# Swapping side chains in a minibinder against an AbiEi antitoxin

The starting design is an 86-residue minibinder modelled against a Streptomyces transcriptional regulator, the AbiEi antitoxin of a type IV toxin-antitoxin system. All structures and outcomes here are computed, not measured.

Target: MTATIETKGCLDVTARRDSLLTLVREGSRRPVTTKRAQDLYSVTPWSGIGRNAARRDLRDLARRGQLLGVTVDGQRAYLLTPKVVWRHPGGRIRPELALLQAIANEGGEWTPGRAKVVMRRALGTNVYRSVAQRHLDNLHRDGLVELHSERPGHCYYTSLIEGGAA

Starting design: QPPKFELPKVDGKLVSSKEFKVDGQTFTVSLYRDSKGKYTAVVSDKDDKALAYLIFESDNKISLEFKEDMTFKEILEFIKNSLLLQ

Predicted structure:
Amino acid sequence: MTATIETKGCLDVTARRDSLLTLVREGSRRPVTTKRAQDLYSVTPWSGIGRNAARRDLRDLARRGQLLGVTVDGQRAYLLTPKVVWRHPGGRIRPELALLQAIANEGGEWTPGRAKVVMRRALGTNVYRSVAQRHLDNLHRDGLVELHSERPGHCYYTSLIEGGAA
Amino acid sequence: QPPKFELPKVDGKLVSSKEFKVDGQTFTVSLYRDSKGKYTAVVSDKDDKALAYLIFESDNKISLEFKEDMTFKEILEFIKNSLLLQ
């Protein structure tokens, strides 16, 4: 039981955001606002966290795919991102959803070439590499995948949705 | 050939419903609870035609099936509004 002000000095933002996510998972399923995130932090070493920092934490978790952004009565809030399991391959699925589902289920490294193949199978139509690239970029912009581009010629995306394939 | 969409038999009680809009089109999501306490959400269009259903398998897991002509935006909003309704 060492949650003193001294131990509250843990400045690891990753640990802070992990704590918030855990508290969201354990708490009410109601949407999480910035205010509620601050309230959740009040029982942690980060009690008294500023509104801007809490907002950034929620946005980062959403960018990472762990939260799903919603608008409730004109205000931004967040829900836990559920694992989505198709009951069976249904009819035609829009390209980005088909791609997102494959990324979540299969995990691993995703290139436009891999995405193209998966989308062609799911949609039953030709999908150009450039179209697959655009959908990966859209998922990246929405915080659902992470781009890895450290090496020229070895660029790929990985899933940010916790729980991966299942 | 992919399986054709079929609306499941919804044998539970209507618990709640709400409307939502996507690009000016109005949809209704209806939440049902069966005798075992399992929840199912059904989305329908303005003419009360069922377009998709979502089964709450556990607190953080859903199963989803929808008609082939629904857009990604519509499906995402269906998921969001189903989660909000539960």

The binder's fifth strand pairs with the target's strand around Lys83 to Val85, while its helix lies against target Leu68, Val70, Leu79, Pro82 and Leu97. Each trial alters the template, meaning the best design so far, and is compared with it.

## Trial 1: L64W and K80V

Problem: Say we engineer L64W and K80V into the binder. Is the prediction gain, loss or no real change in binding?

Solution: A large predicted loss. In the template, strand residue Leu64 packs against target Val84 and Trp86, and helix residue Lys80 lies on target Leu68 and Val70, hydrogen-bonding to Gly69's backbone. The variant has no reliable pose. Tryptophan may be too bulky, and valine cannot make that hydrogen bond.

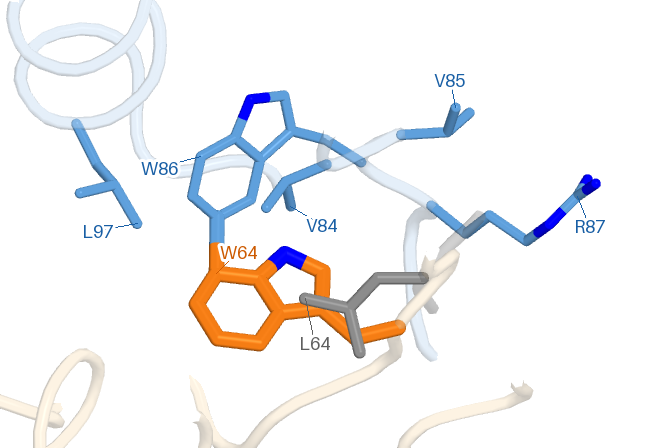
L64W near target Val84 and Trp86, with the old side chain gray, the new one orange and target residues blue. These views use one predicted model apiece and draw its polar contacts as dashes; the text follows the consensus of the predictions, so the two can differ.

## Trial 2: Y53L and L83D

Problem: Is the Y53L, L83D variant predicted to bind worse than the template?

Solution: Yes, far worse. Binder Tyr53, on the fourth strand, rests on target Arg87, and helix residue Leu83 covers target Leu79 and Pro82. The variant cannot be placed confidently. Burying aspartate against that nonpolar pair is probably costly, though losing the tyrosine may contribute.

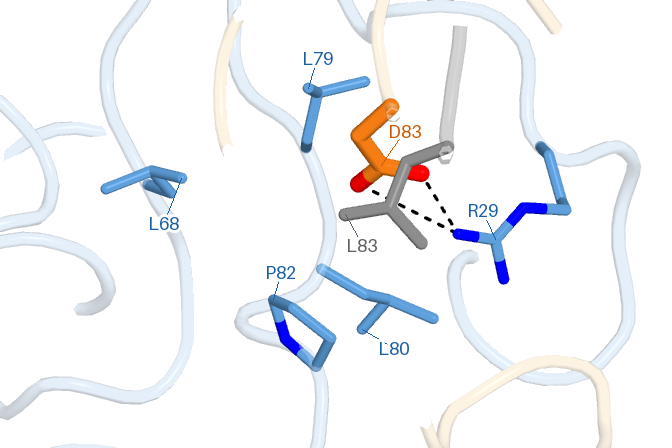
L83D near target Leu79 and Pro82.

## Trial 3: M70F and L83K

Problem: State whether M70F with L83K is favourable or unfavourable for predicted binding.

Solution: Strongly unfavourable. Binder Met70, in a loop, only grazes target Arg94, so suspicion falls on position 83. Again no dependable pose emerges, suggesting that the target's Leu79 and Pro82 patch dislikes either charge.

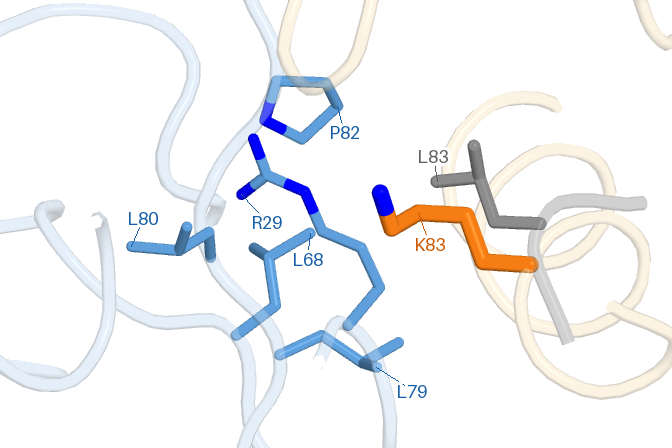
L83K near target Leu79 and Pro82.

## Trial 4: E57K and D59E

Problem: Which direction does predicted binding move with E57K and D59E?

Solution: Downward. In the template, strand residue Glu57 brushes target Arg87, and loop residue Asp59 makes a backbone hydrogen bond to target Arg29. Neither replacement holds a steady contact, and binder Tyr53 leaves Arg87. A lysine near that arginine may be repelled.

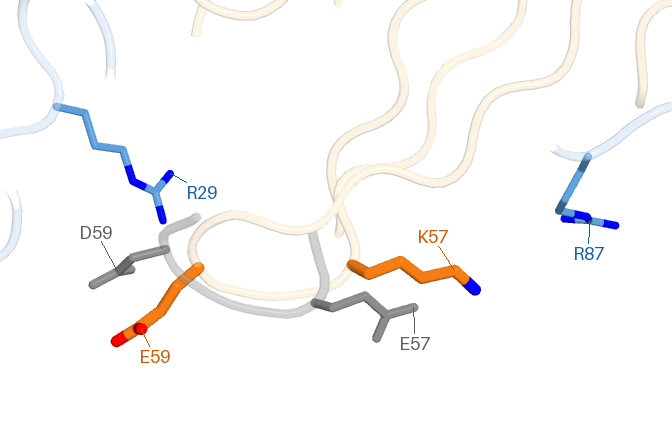
E57K and D59E with target Arg29 and Arg87.

## Trial 5: I62V and L64F

Problem: Would the I62V, L64F variant be expected to bind better or worse than the template?

Solution: Worse. Binder Ile62 packs on target Pro82 and Val84 and pairs with the backbone of Lys83 and Val85, beside binder Leu64. The variant's pose is uncertain. Both swaps stay hydrophobic, so shape probably matters: valine may underfill its site, or phenylalanine overfill its own.

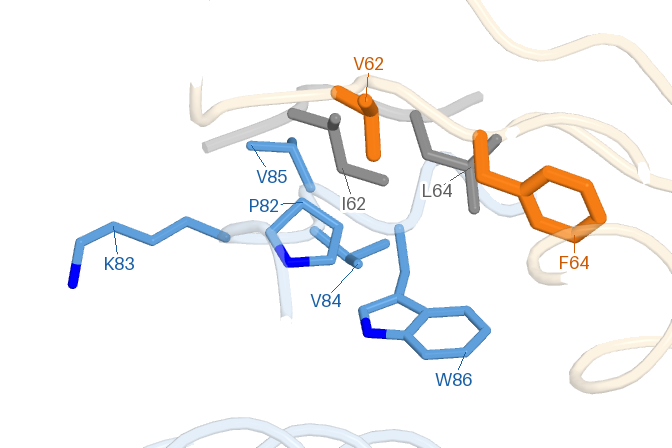
I62V and L64F along target Pro82 to Trp86.

## Trial 6: S16A and K61T

Problem: Say we introduce S16A and K61T. Gain, loss or no real change in predicted binding?

Solution: Gain, and this becomes the template. Binder position 16, on the first strand, makes no steady contact either way. Binder Lys61 lies across target Lys83 and Val85, which Thr61 only skims. Binder Asn60 gains packing on target Pro82 and a hydrogen bond to Thr81's backbone, while binder Tyr53 leaves target Arg87. Threonine suits strands and may relieve lysine-lysine repulsion, but neither swap is tested alone.

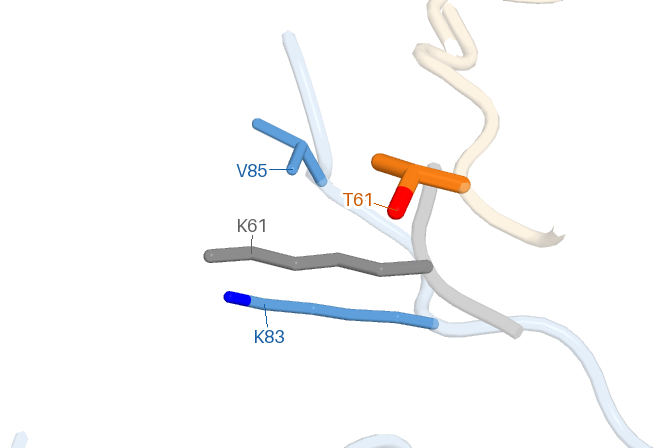
K61T beside target Lys83 and Val85.

## Trial 7: E65D and E77N

Problem: Is the E65D, E77N variant predicted to bind worse than the template?

Solution: No, it is about equivalent, and the template stays. Strand residue Glu65 forms a salt bridge with target Arg87, whereas the shorter Asp65 lies against target His88. Binder Tyr53 regains Arg87, and binder Pro3 loses target Gly90. Helix position 77 has no steady contact in either form. The salt bridge appears dispensable, or its loss is offset.

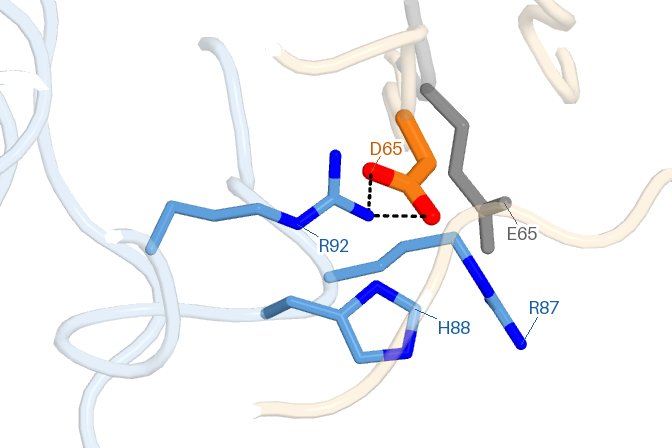
E65D near target Arg87 and His88.

## Trial 8: F66H and K73R

Problem: State whether F66H with K73R is favourable or unfavourable for predicted binding.

Solution: Favourable, and both swaps carry forward. Strand residue His66 packs on target Trp86 and Leu97 as phenylalanine does, offering a smaller, more polar ring. On the helix, Lys73 has no steady partner, while Arg73 just reaches target Asp142. Charge attraction may help, but these small differences do not clearly explain the gain.

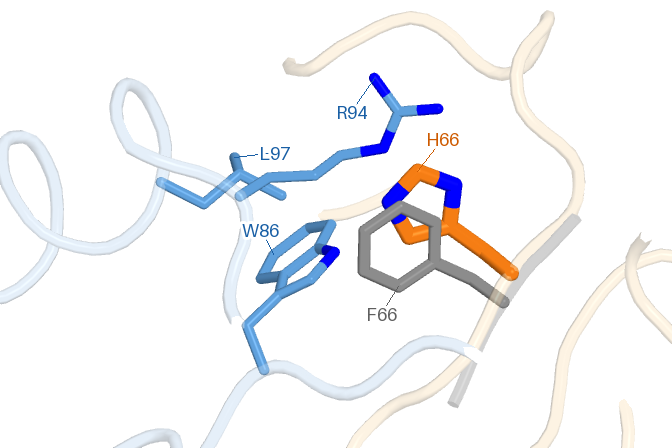
F66H near target Trp86 and Leu97.

## Trial 9: R73T and L84F

Problem: Which direction does predicted binding move with R73T and L84F?

Solution: Sharply downward. Binder Thr73 loses arginine's light touch on target Asp142. Helix residue Leu84 sits on target Val70 and Leu79, but Phe84 meets Pro31 and Val72 instead. Binder Ile62 also loses target Val84, and binder Phe72 loses target Leu97, suggesting that the larger ring may unseat the binder.

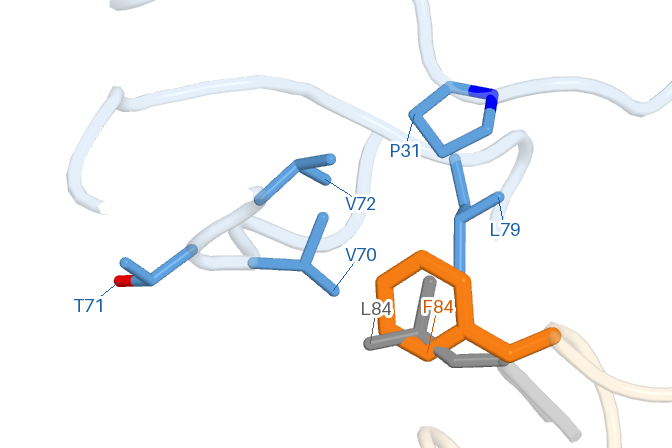
L84F among target Pro31, Val70, Val72 and Leu79.

## Trial 10: P3G and L76F

Problem: Would the P3G, L76F variant be expected to bind better or worse than the template?

Solution: Worse. Loop residue Pro3 grazes target Pro89, with which Gly3 makes a backbone hydrogen bond. Helix residue Leu76 touches target Ile161, and Phe76 adds Leu68 and Leu144. However, binder Ile62 loses target Val84. That loss, or glycine's flexibility, may outweigh the new contacts.

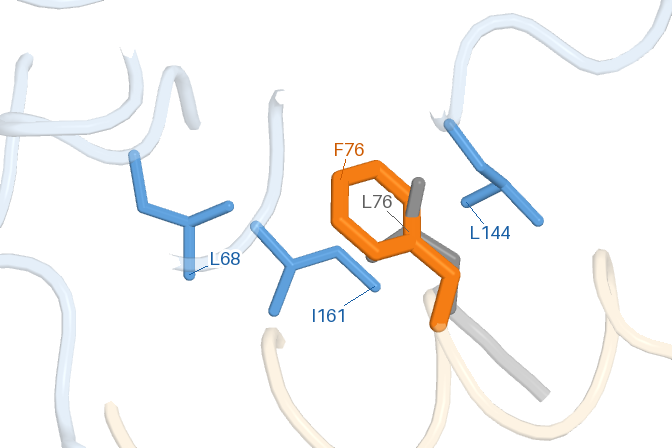
L76F near target Leu68, Leu144 and Ile161.

## Trial 11: L64M and L76W

Problem: Say we make L64M and L76W. Gain, loss or no real change in predicted binding?

Solution: No real change, so neither is kept. Binder Met64 retains leucine's backbone bonds to target Val85 and Arg87 and its packing on Trp86, but loses Val84. Binder Trp76 trades target Ile161 for Leu68 and Asn105, and binder Phe72 leaves target Leu97. Flexible methionine seems to fit where rings may not, while position 76 apparently has room for bulk.

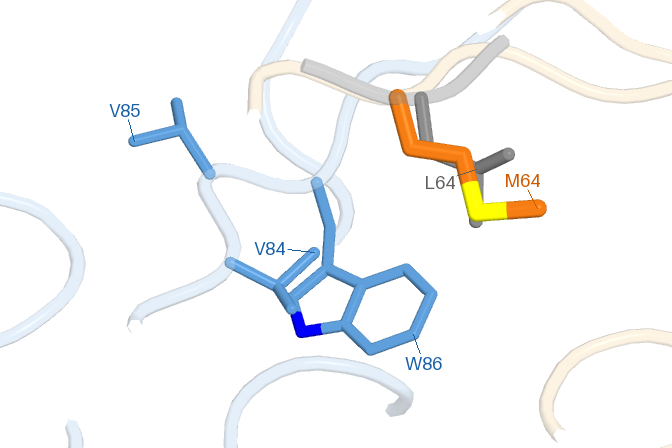
L64M beside target Val84, Val85 and Trp86.

## Trial 12: E6A and L83F

Problem: Is the E6A, L83F variant predicted to bind worse than the template?

Solution: Yes, much worse. Binder loop position 6 has no steady contact before or after. Binder Phe83 still covers target Leu79 and Pro82, but neighbouring Leu84 loses its hold on Leu79. Together with the charged variants, this suggests that position 83 needs leucine's size as well as its hydrophobicity.

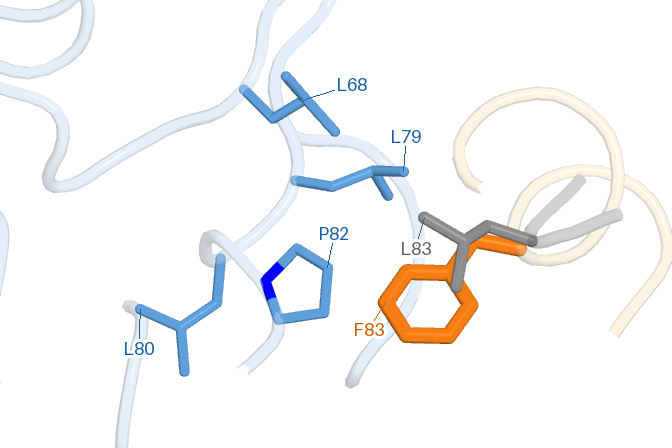
L83F near target Leu79 and Pro82.

## Trial 13: Q1H and I62N

Problem: State whether Q1H with I62N is favourable or unfavourable for predicted binding.

Solution: Very unfavourable. The binder's terminal Gln1 has no steady partner, whereas Ile62 lies centrally on target Pro82 and Val84. The variant finds no trustworthy pose. Asparagine is polar and a poor strand former, so it probably undermines both packing and pairing.

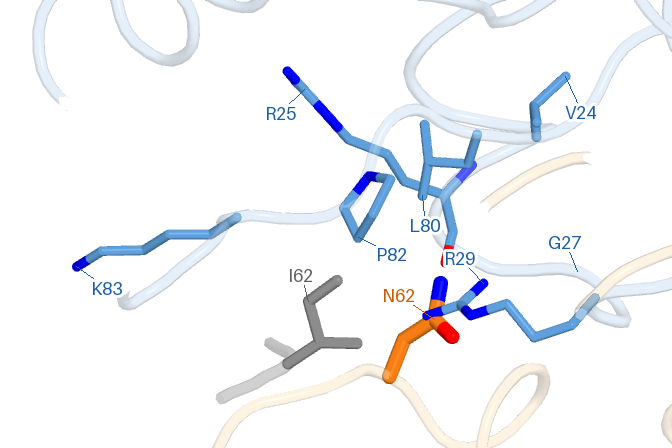
I62N near target Pro82 and Lys83, with the variant laid onto the earlier design's pose.

## Trial 14: Y39K and S63I

Problem: Which direction does predicted binding move with Y39K and S63I?

Solution: Upward, giving a new template. Binder position 39, on the third strand, has no steady contact either way. Binder Ser63 only brushes target Val85, while Ile63 packs against target Arg87. Isoleucine favours strands and can cover arginine's hydrocarbon stem, a plausible explanation, although Y39K may contribute.

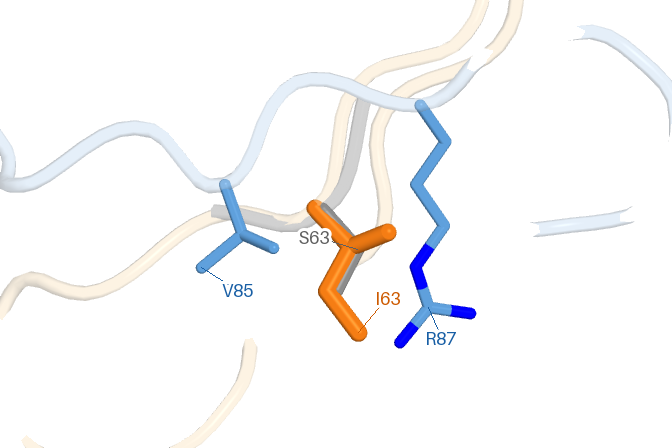
S63I near target Val85 and Arg87.

## Trial 15: T61D and E65W

Problem: Would the T61D, E65W variant be expected to bind better or worse than the template?

Solution: Worse. Binder Asp61 keeps threonine's faint contact with target Lys83 but not Val85. Binder Trp65 keeps glutamate's packing on target Arg87 but not His88. Binder Phe5 replaces Pro3 on target Pro89, and binder Glu68 reaches target Gly91, but binder Asn60 and Ile62 lose target Leu80 and Val84 respectively. Aspartate's poor strand preference or tryptophan's bulk may disturb the pairing.

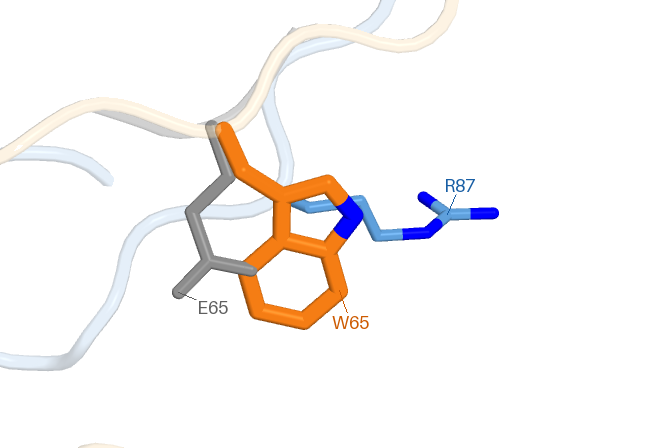
E65W beside target Arg87, with the old binder laid onto the new pose.

## What this target wants

The best design comes from trial 14 and carries S16A, Y39K, K61T, S63I, F66H and K73R. It is predicted to bind far better than the start, with a confidently modelled interface.

Final design: QPPKFELPKVDGKLVASKEFKVDGQTFTVSLYRDSKGKKTAVVSDKDDKALAYLIFESDNTIILEHKEDMTFREILEFIKNSLLLQ

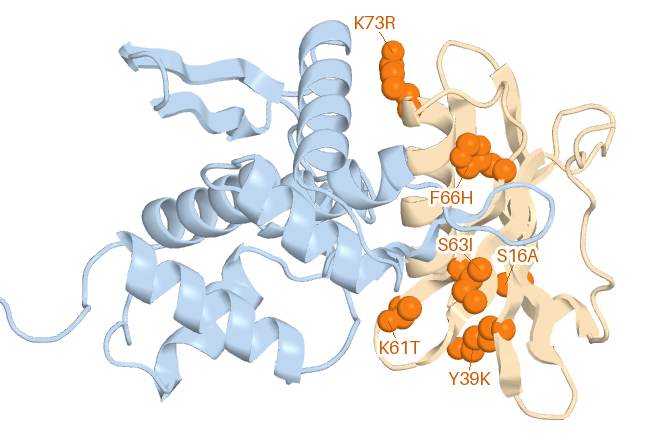
The final complex, with the target pale blue, the binder pale orange and side chains that differ from the start as orange spheres.

The predictions favour a binder strand whose Asn60, Ile62 and Leu64 pair with the backbone of target Lys83, Val85 and Arg87. Aliphatic side chains at binder 62 and 64 cover target Pro82, Val84 and Trp86. Strand-friendly threonine at 61 and isoleucine at 63 accompany gains, as do histidine at 66, against target Trp86, and arginine at 73. Either acid seems acceptable at 65.

On the binder's helix, they favour Leu83 and Leu84 over the target's Val70, Leu79 and Pro82 patch, with Lys80 bonding to target Gly69 and Ile75 against target Trp86.

Because swaps come in pairs, individual effects remain inferences. Still, the predictions argue against charge at binder 83, rings at 64, 83 or 84, a smaller or polar residue at 62, and extra peripheral contacts that come at the expense of central packing.